Engineer: A tryptophan on a loop is the most distinctive residue of this site on glycine cleavage system protein H from Crossiella. The binder is a nanobody, numbered sequentially rather than by an antibody scheme.

The target is: MFVGHQTLRFTRDHTWVRLQGDTLRVGLTEVLTGGLTGLVEVGLPPLGGALHLLAPCGFLATRTWFGDLFTPAAGLVSERNELLFEDPGLVVRDPYESGWLFELRHTGDPLAGTLDGADYLELVSQVL

The starting nanobody is: EVQLVESGGGLVQAGGSLRLSCVASGIILKNRRMAWYRQPPGNERDWVATIYGGETAYADSVKGRFTVSRDNAKNTLYLQMNSLEPEDTATYYCWDGFPGIWGQGTLVTVSS

Predicted starting complex, target first:
Amino acid sequence: MFVGHQTLRFTRDHTWVRLQGDTLRVGLTEVLTGGLTGLVEVGLPPLGGALHLLAPCGFLATRTWFGDLFTPAAGLVSERNELLFEDPGLVVRDPYESGWLFELRHTGDPLAGTLDGADYLELVSQVL
Amino acid sequence: EVQLVESGGGLVQAGGSLRLSCVASGIILKNRRMAWYRQPPGNERDWVATIYGGETAYADSVKGRFTVSRDNAKNTLYLQMNSLEPEDTATYYCWDGFPGIWGQGTLVTVSS
């Protein structure tokens, strides 16, 4: 049942975005989070920080693995999910709701280069 | 399976140049955000450069000296490093992001 994800856009980095006016909420899809066994830390960008498309803005760490986060869109960080500092496992348990990462006020076309659900599903099926 | 293999590292004097390569198999680099990272001895891993589509970005410490590029026919990512300095000494890694595949790295040592 895909009803809760019909309004989301997706990236090839396995992030989802939800646009609400001039703000964009960002999280990770289950494709990425399903591989995060033993997630111990989530690094989030600072409030008010400027995010650039090709520069890392945060990180994910398990006991055995480390990876940087990249923003799906440029903008200024307006909110961040500080619950992840105490409970990084929310990212894995509830990636589309309570496991969101940060919000930003975008400065360009926030959906440029993003995929709808059908195109994202096709992408994921090709990576097998 | 996805595999990334770095090469081209070595010992070079300050002011010198090296070109690193990252050969990929199991993925197509053309449509991916690919990055170079480096880990100086005894220090944390640092982001160096990103390439995605036709766009590139660089860490401030290497901007103007390093150039990331890609050869789609050879499925190979490159890092051209010019005007090398001793602080560029590190093991260099390429990375495809997810599922967290890192290469084994290639060591660059810049002597003063």

Analyst: All structures and shifts in binding here are computed, and none is confirmed by measurement.

Engineer: In CDR3, Gly97 has no steady contact and Pro99 grazes target Trp65. How does Gly97Asn/Pro99Leu compare with the start?

Analyst: It is predicted to bind far worse, with no reliable pose. Changing both glycine and proline may disturb the loop's shape.

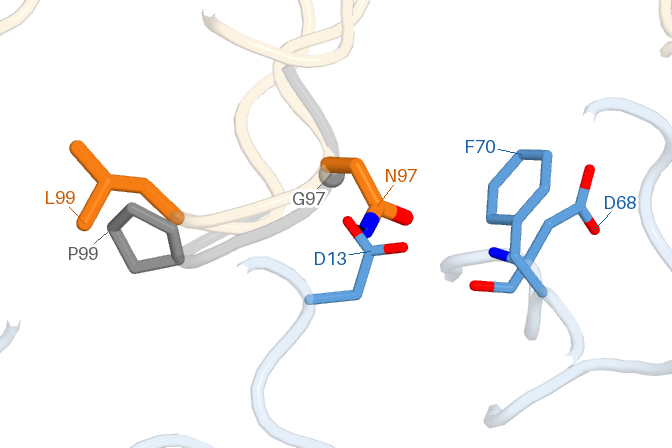
Gly97Asn/Pro99Leu with target Asp13, Asp68 and Phe70; old side chains are gray, new ones orange and target residues blue. Dashes in these pictures mark polar contacts in a single prediction; a bond that most other predictions lack is treated as absent in the text.

Engineer: Thr56 brushes target Leu54, and Gly100's backbone hydrogen-bonds to target Trp65. Where does Thr56Trp/Gly100Ile rank?

Analyst: Below the incumbent, still the starting design, in predicted binding. Trp56 adds no packing, and Ile100 loses the hydrogen bond, perhaps because branching beside the backbone fits poorly there.

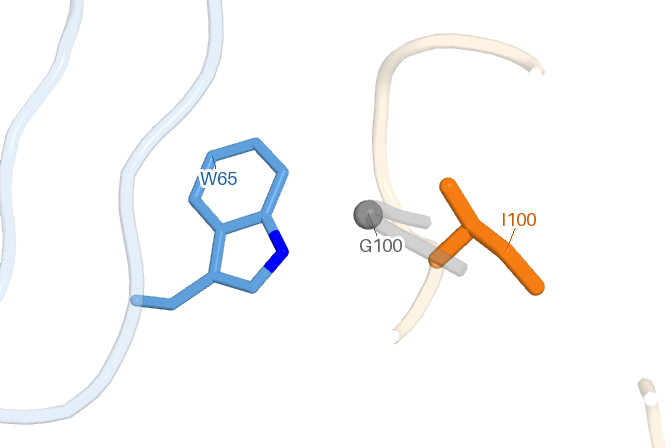
Gly100Ile with target Trp65.

Engineer: CDR1's Arg33 forms a salt bridge with target Asp13 and lies against Phe70. CDR2's Tyr52 and Ala57 contact target Leu54. Does Arg33Leu/Tyr52Leu/Ala57Val bind better?

Analyst: No, the prediction is far worse. Without a credible pose, no single substitution can be blamed.

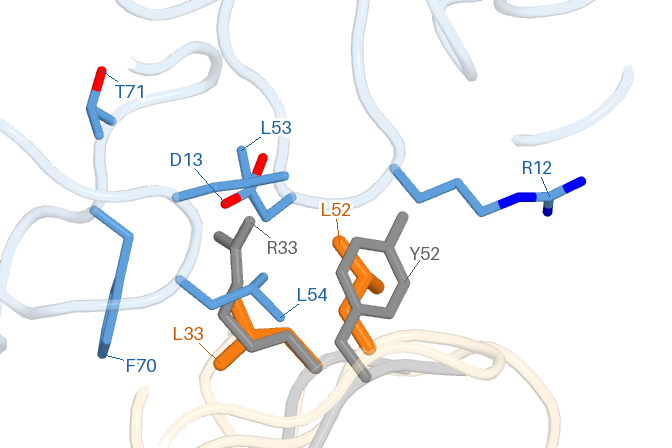
Arg33Leu/Tyr52Leu with target Asp13, Leu54 and Phe70.

Engineer: Take Arg33 and Tyr52 again, plus Phe98, which rests against target His14 and Leu32. How does Arg33Lys/Tyr52His/Phe98Leu compare?

Analyst: Modelled binding is worse. Lys33 and His52 preserve the old contacts, but Leu98 only skims His14, so lost packing may contribute in this variant.

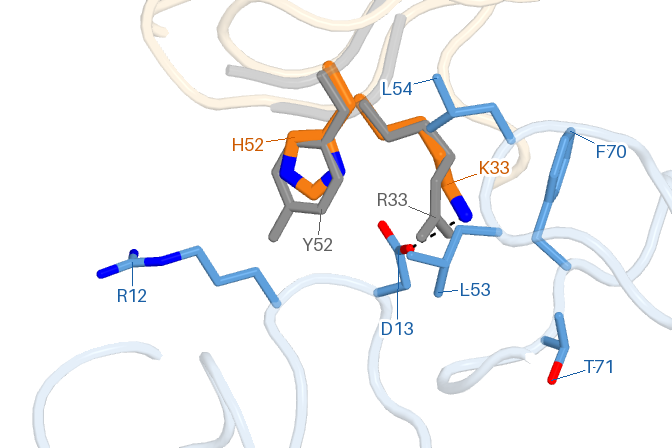
Arg33Lys/Tyr52His with target Asp13, Leu54 and Phe70.

Engineer: Gly53 has no steady partner, and Gly100 has its backbone bond to target Trp65. Where does Gly53Asp/Gly100Leu rank?

Analyst: Above the incumbent in predicted binding, so both carry forward. Leu100 keeps that bond and packs against target Leu32 and Trp65, while Arg33 gains a hydrogen bond to target Leu53's backbone. Asp53 has no steady contact. Leucine, branching farther out than isoleucine, plausibly suits this hydrophobic patch.

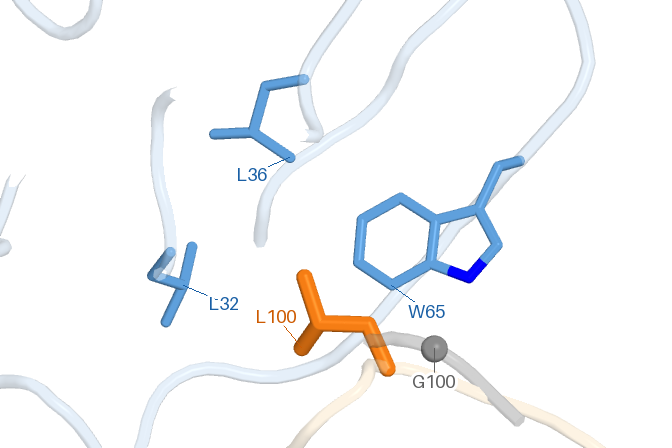
Gly100Leu with target Leu32, Leu36 and Trp65.

Engineer: Does Arg33Leu/Leu100Thr, replacing both residues that just gained contacts, bind better?

Analyst: No, it is expected to bind worse. Leu33 touches target Asp13 and Phe70 without the polar bonds, and Thr100 keeps only the backbone bond. Either loss could matter.

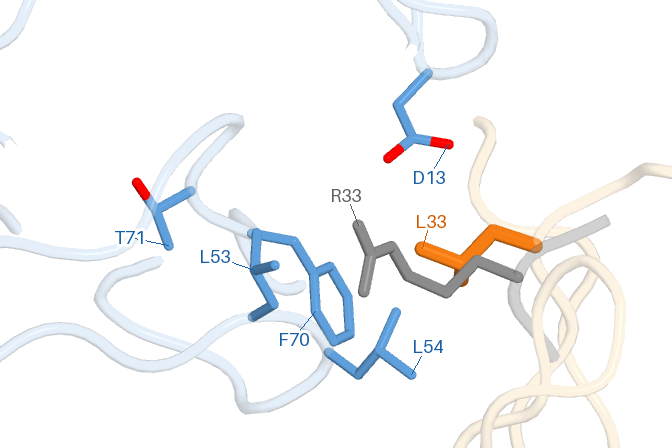
Arg33Leu with target Asp13, Leu53 and Phe70.

Engineer: Arg33 still pairs with target Asp13, Tyr52 meets target Leu54, and Gly97 has no partner. How does Arg33Met/Tyr52Leu/Gly97Ala compare?

Analyst: It is predicted to bind better and becomes the incumbent. Met33 packs against target Asp13, Leu54 and Phe70, Leu52 against Arg12 and Leu54, and Ala97 against Asp13. Target Arg12 also gains a salt bridge from Asp53 and a hydrogen bond from Asn31's backbone. Together these seem to outweigh the lost Asp13 salt bridge.

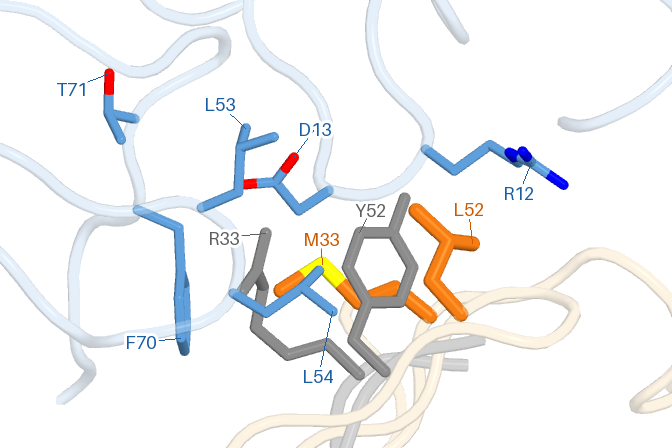
Arg33Met/Tyr52Leu with target Arg12, Asp13, Leu54 and Phe70.

Engineer: Met33 and Ala97 now contact target Asp13, and Asp53 pairs with Arg12. Where does Met33Thr/Asp53Trp/Ala97Val rank?

Analyst: Far below in the predictions, with no dependable pose. Tryptophan cannot form that salt bridge, and valine may crowd a spot that suits alanine.

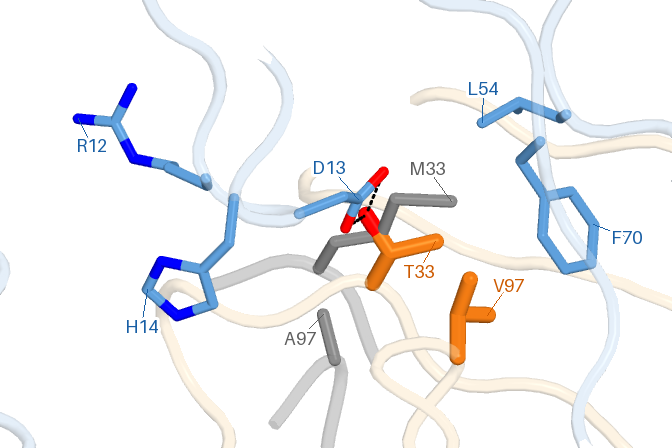
Met33Thr/Ala97Val with target Arg12, Asp13 and Phe70.

Engineer: Leu29 and Pro99 lack steady contacts, and Ala57 touches target Leu54. Does Leu29Ile/Ala57Asn/Pro99Val bind better?

Analyst: Yes, by prediction, and all three are kept. Asn57 adds a hydrogen bond to target Leu53's backbone, and Val99 reaches Val127 on a target helix. Phe98 gains target Arg12, Leu123 and a backbone bond to His14, while Met33 leaves Leu54 and Ile29 stays out of contact. Replacing proline may let CDR3 settle against the helix.

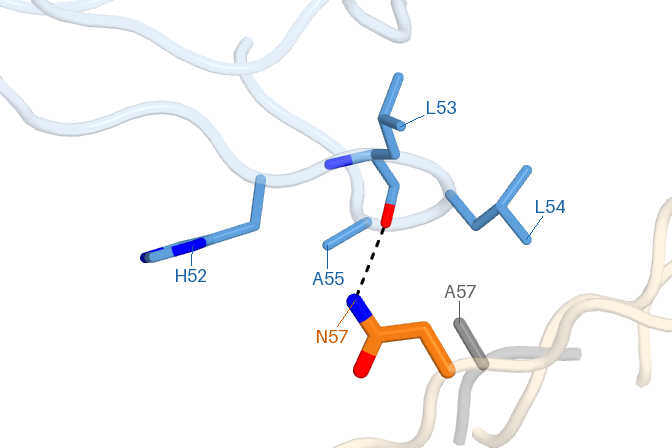
Ala57Asn with target His52, Leu53, Leu54 and Ala55.

Engineer: Met33 contacts target Asp13 and Phe70, Thr50 hydrogen-bonds to Leu54's backbone, and Leu52 meets Arg12 and Leu54. How does Met33Asp/Thr50Val/Leu52Trp compare?

Analyst: Computed binding is far worse, and the pose is uncertain. Likely costs are an acid facing Asp13, the loss of threonine's hydroxyl, and tryptophan's bulk.

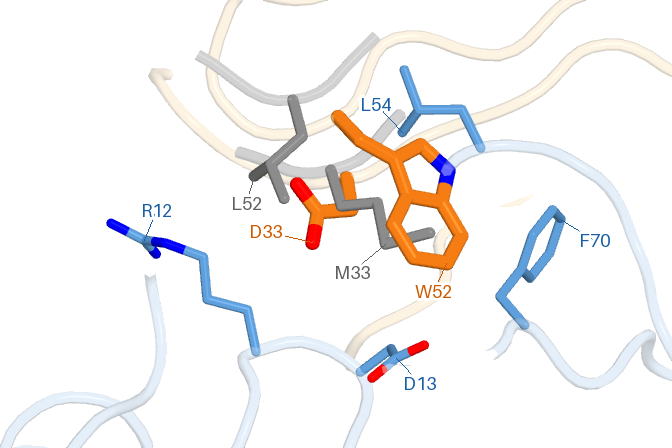
Met33Asp/Leu52Trp with target Arg12, Asp13, Leu54 and Phe70.

Engineer: Asn31's backbone bonds to target Arg12. Changing it along with Met33 and Leu52, where does Asn31Glu/Met33Lys/Leu52Asn rank?

Analyst: Below the incumbent, as modelled. Lys33 forms a salt bridge with target Asp13 but leaves Phe70, and positions 31, 52 and 53 all lose Arg12. One ion pair apparently cannot replace that network.

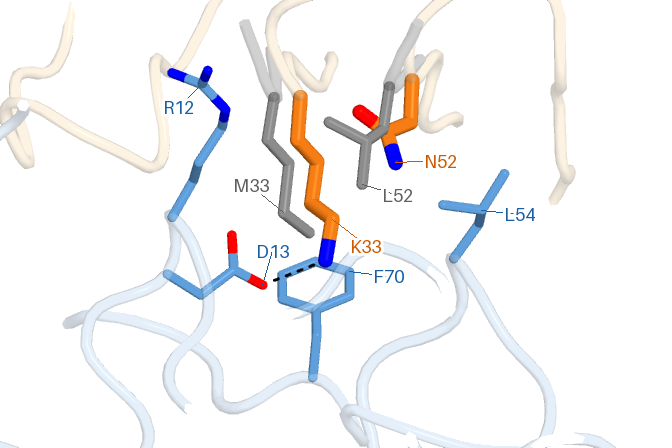
Met33Lys/Leu52Asn with target Arg12, Asp13, Leu54 and Phe70.

Engineer: Val99 sits against target Val127, and Leu100 against target Leu32. Does Val99Arg/Leu100Phe bind better?

Analyst: No, it is predicted to be worse. Phe100 adds target Leu60, Trp65 and Gly67, but Arg99 finds no steady partner, Ala97 loses Asp13, and Phe98 loses Arg12 and Val124. The larger side chains may displace the loop.

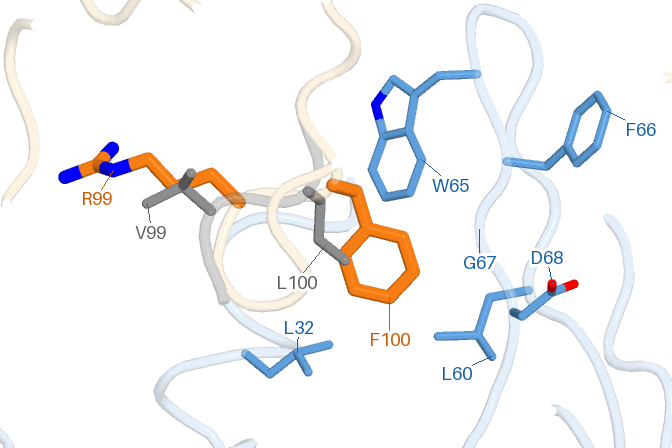
Val99Arg/Leu100Phe with target Leu32, Leu60, Trp65 and Gly67.

Engineer: Trp95 touches target Phe70, Phe98 spans Arg12, His14 and the helix around Leu123, and Leu100 meets Leu32. How does Trp95Ser/Phe98Ile/Leu100Asp compare?

Analyst: Expected binding is far worse. Ser95 loses contact, Ile98 leaves the helix for target Asp13 and Leu32, and Asp100 trades Leu32 for a hydrogen bond and packing with Trp65. Shedding so much hydrophobic surface probably hurts.

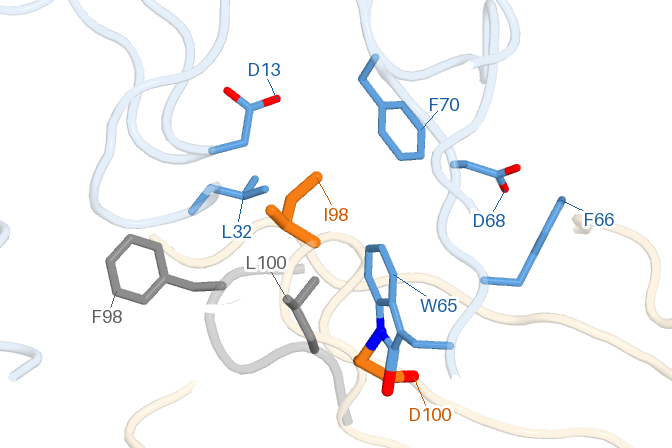
Phe98Ile/Leu100Asp with target Asp13, Leu32 and Trp65.

Engineer: Asp53 pairs with target Arg12, Glu55 grazes Leu54, and Asn57 bonds to target Leu53's backbone. Where does Asp53Asn/Glu55Gly/Asn57Tyr rank?

Analyst: Far below in predicted binding, with no trustworthy pose. Removing Asp53's charge and Asn57's amide may unfasten CDR2.

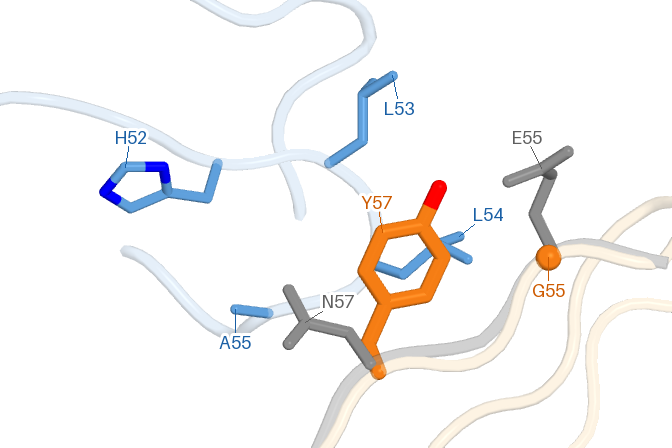
Glu55Gly/Asn57Tyr with target His52, Leu53, Leu54 and Ala55.

Engineer: Met33 and Ala97 contact target Asp13, and Phe98 lies along the helix. Does Met33Arg/Ala97Gly/Phe98Leu bind better?

Analyst: No, the modelled binding is worse. Arg33 regains its polar bonds, but Asn31, Leu52 and Asp53 lose target Arg12, and Gly97 leaves Asp13. Leu98 retains Arg12, Leu123, Val127 and the His14 backbone bond. As with lysine, a positive charge at 33 may compete with the Arg12 network.

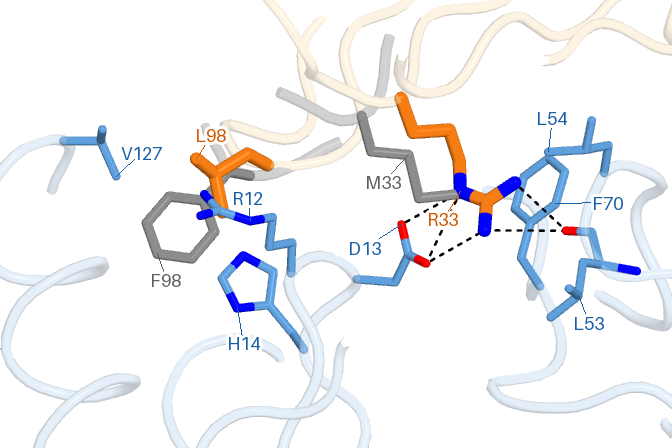
Met33Arg/Phe98Leu with target Arg12, Asp13, His14 and Val127.

Engineer: Arg32 brushes target Val127, Glu55 brushes Leu54, and Phe98 covers the helix. How does Arg32Asp/Glu55Lys/Phe98Leu compare?

Analyst: It is predicted to bind better and takes over as incumbent. Leu98 makes the same contacts as in the previous variant, Leu100 gains target His14, and Trp95 loses Phe70. Asp32 has no steady partner and Lys55 hardly any, so contacts don't explain the gain. Leu98 also appears in two losing variants, so its own effect is unresolved.

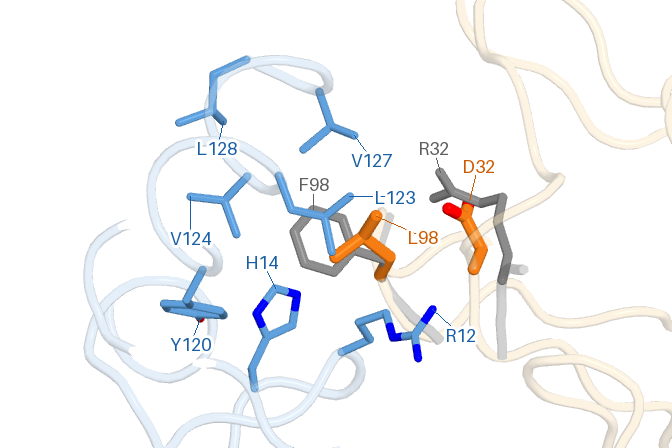
Arg32Asp/Phe98Leu with target Arg12, His14, Leu123 and Val127.

Engineer: Thr50 bonds to target Leu54's backbone, Leu98 meets the helix, and Leu100 contacts His14 and Leu32. Where does Thr50Ser/Leu98Glu/Leu100Asp rank?

Analyst: Far below by prediction, and no convincing pose emerges. Two acids facing largely hydrophobic surface would probably be costly to bury.

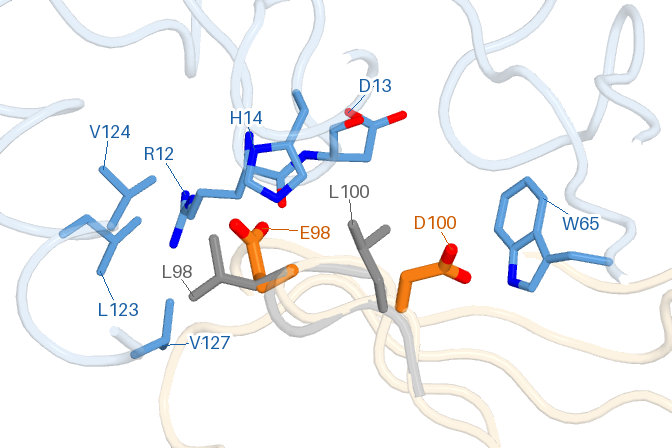
Leu98Glu/Leu100Asp with target His14, Trp65, Leu123 and Val127.

Engineer: Which design is best overall?

Analyst: The incumbent that adds Arg32Asp/Glu55Lys/Phe98Leu. It has a confidently modelled interface and is predicted to bind far better than the start.

Its sequence is: EVQLVESGGGLVQAGGSLRLSCVASGIIIKNDMMAWYRQPPGNERDWVATILDGKTNYADSVKGRFTVSRDNAKNTLYLQMNSLEPEDTATYYCWDALVLIWGQGTLVTVSS

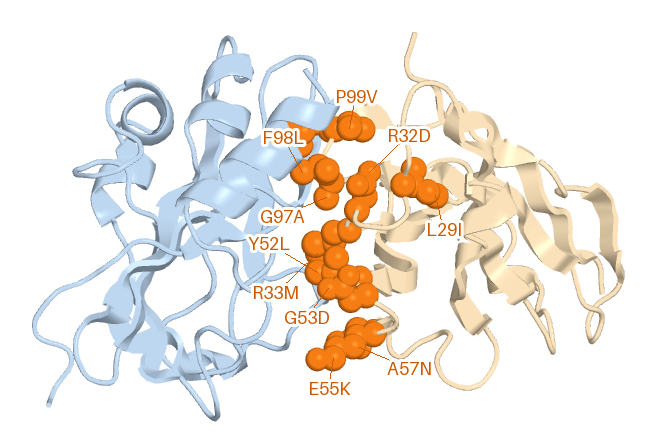
The whole final complex, with the target pale blue, the binder pale orange and side chains that differ from the start as orange spheres.

Engineer: What does this target want from a binder?

Analyst: The predictions favor surrounding target Arg12 with Asn31's backbone, Leu52 and an acid at 53, while flexible, neutral Met33 covers Asp13 and Phe70 and small Ala97 sits against Asp13. Thr50 and Asn57 supply hydrogen bonds to the target's backbone at Leu54 and Leu53. CDR3 does best with mid-sized hydrophobic side chains: Leu98 and Val99 on the helix carrying Leu123 and Val127, and Leu100 against His14 and Leu32. In the framework, Tyr37 bonds to target Asp68 and Trp47 rests on Ala55 and Pro56, though neither is varied.

The predictions disfavor acids at 33, 98 or 100, side chains larger than alanine at 97, threonine or isoleucine at 100, and restoring the Asp13 salt bridge at Arg12's expense. Every variant combines substitutions, so these single-position preferences remain inferences.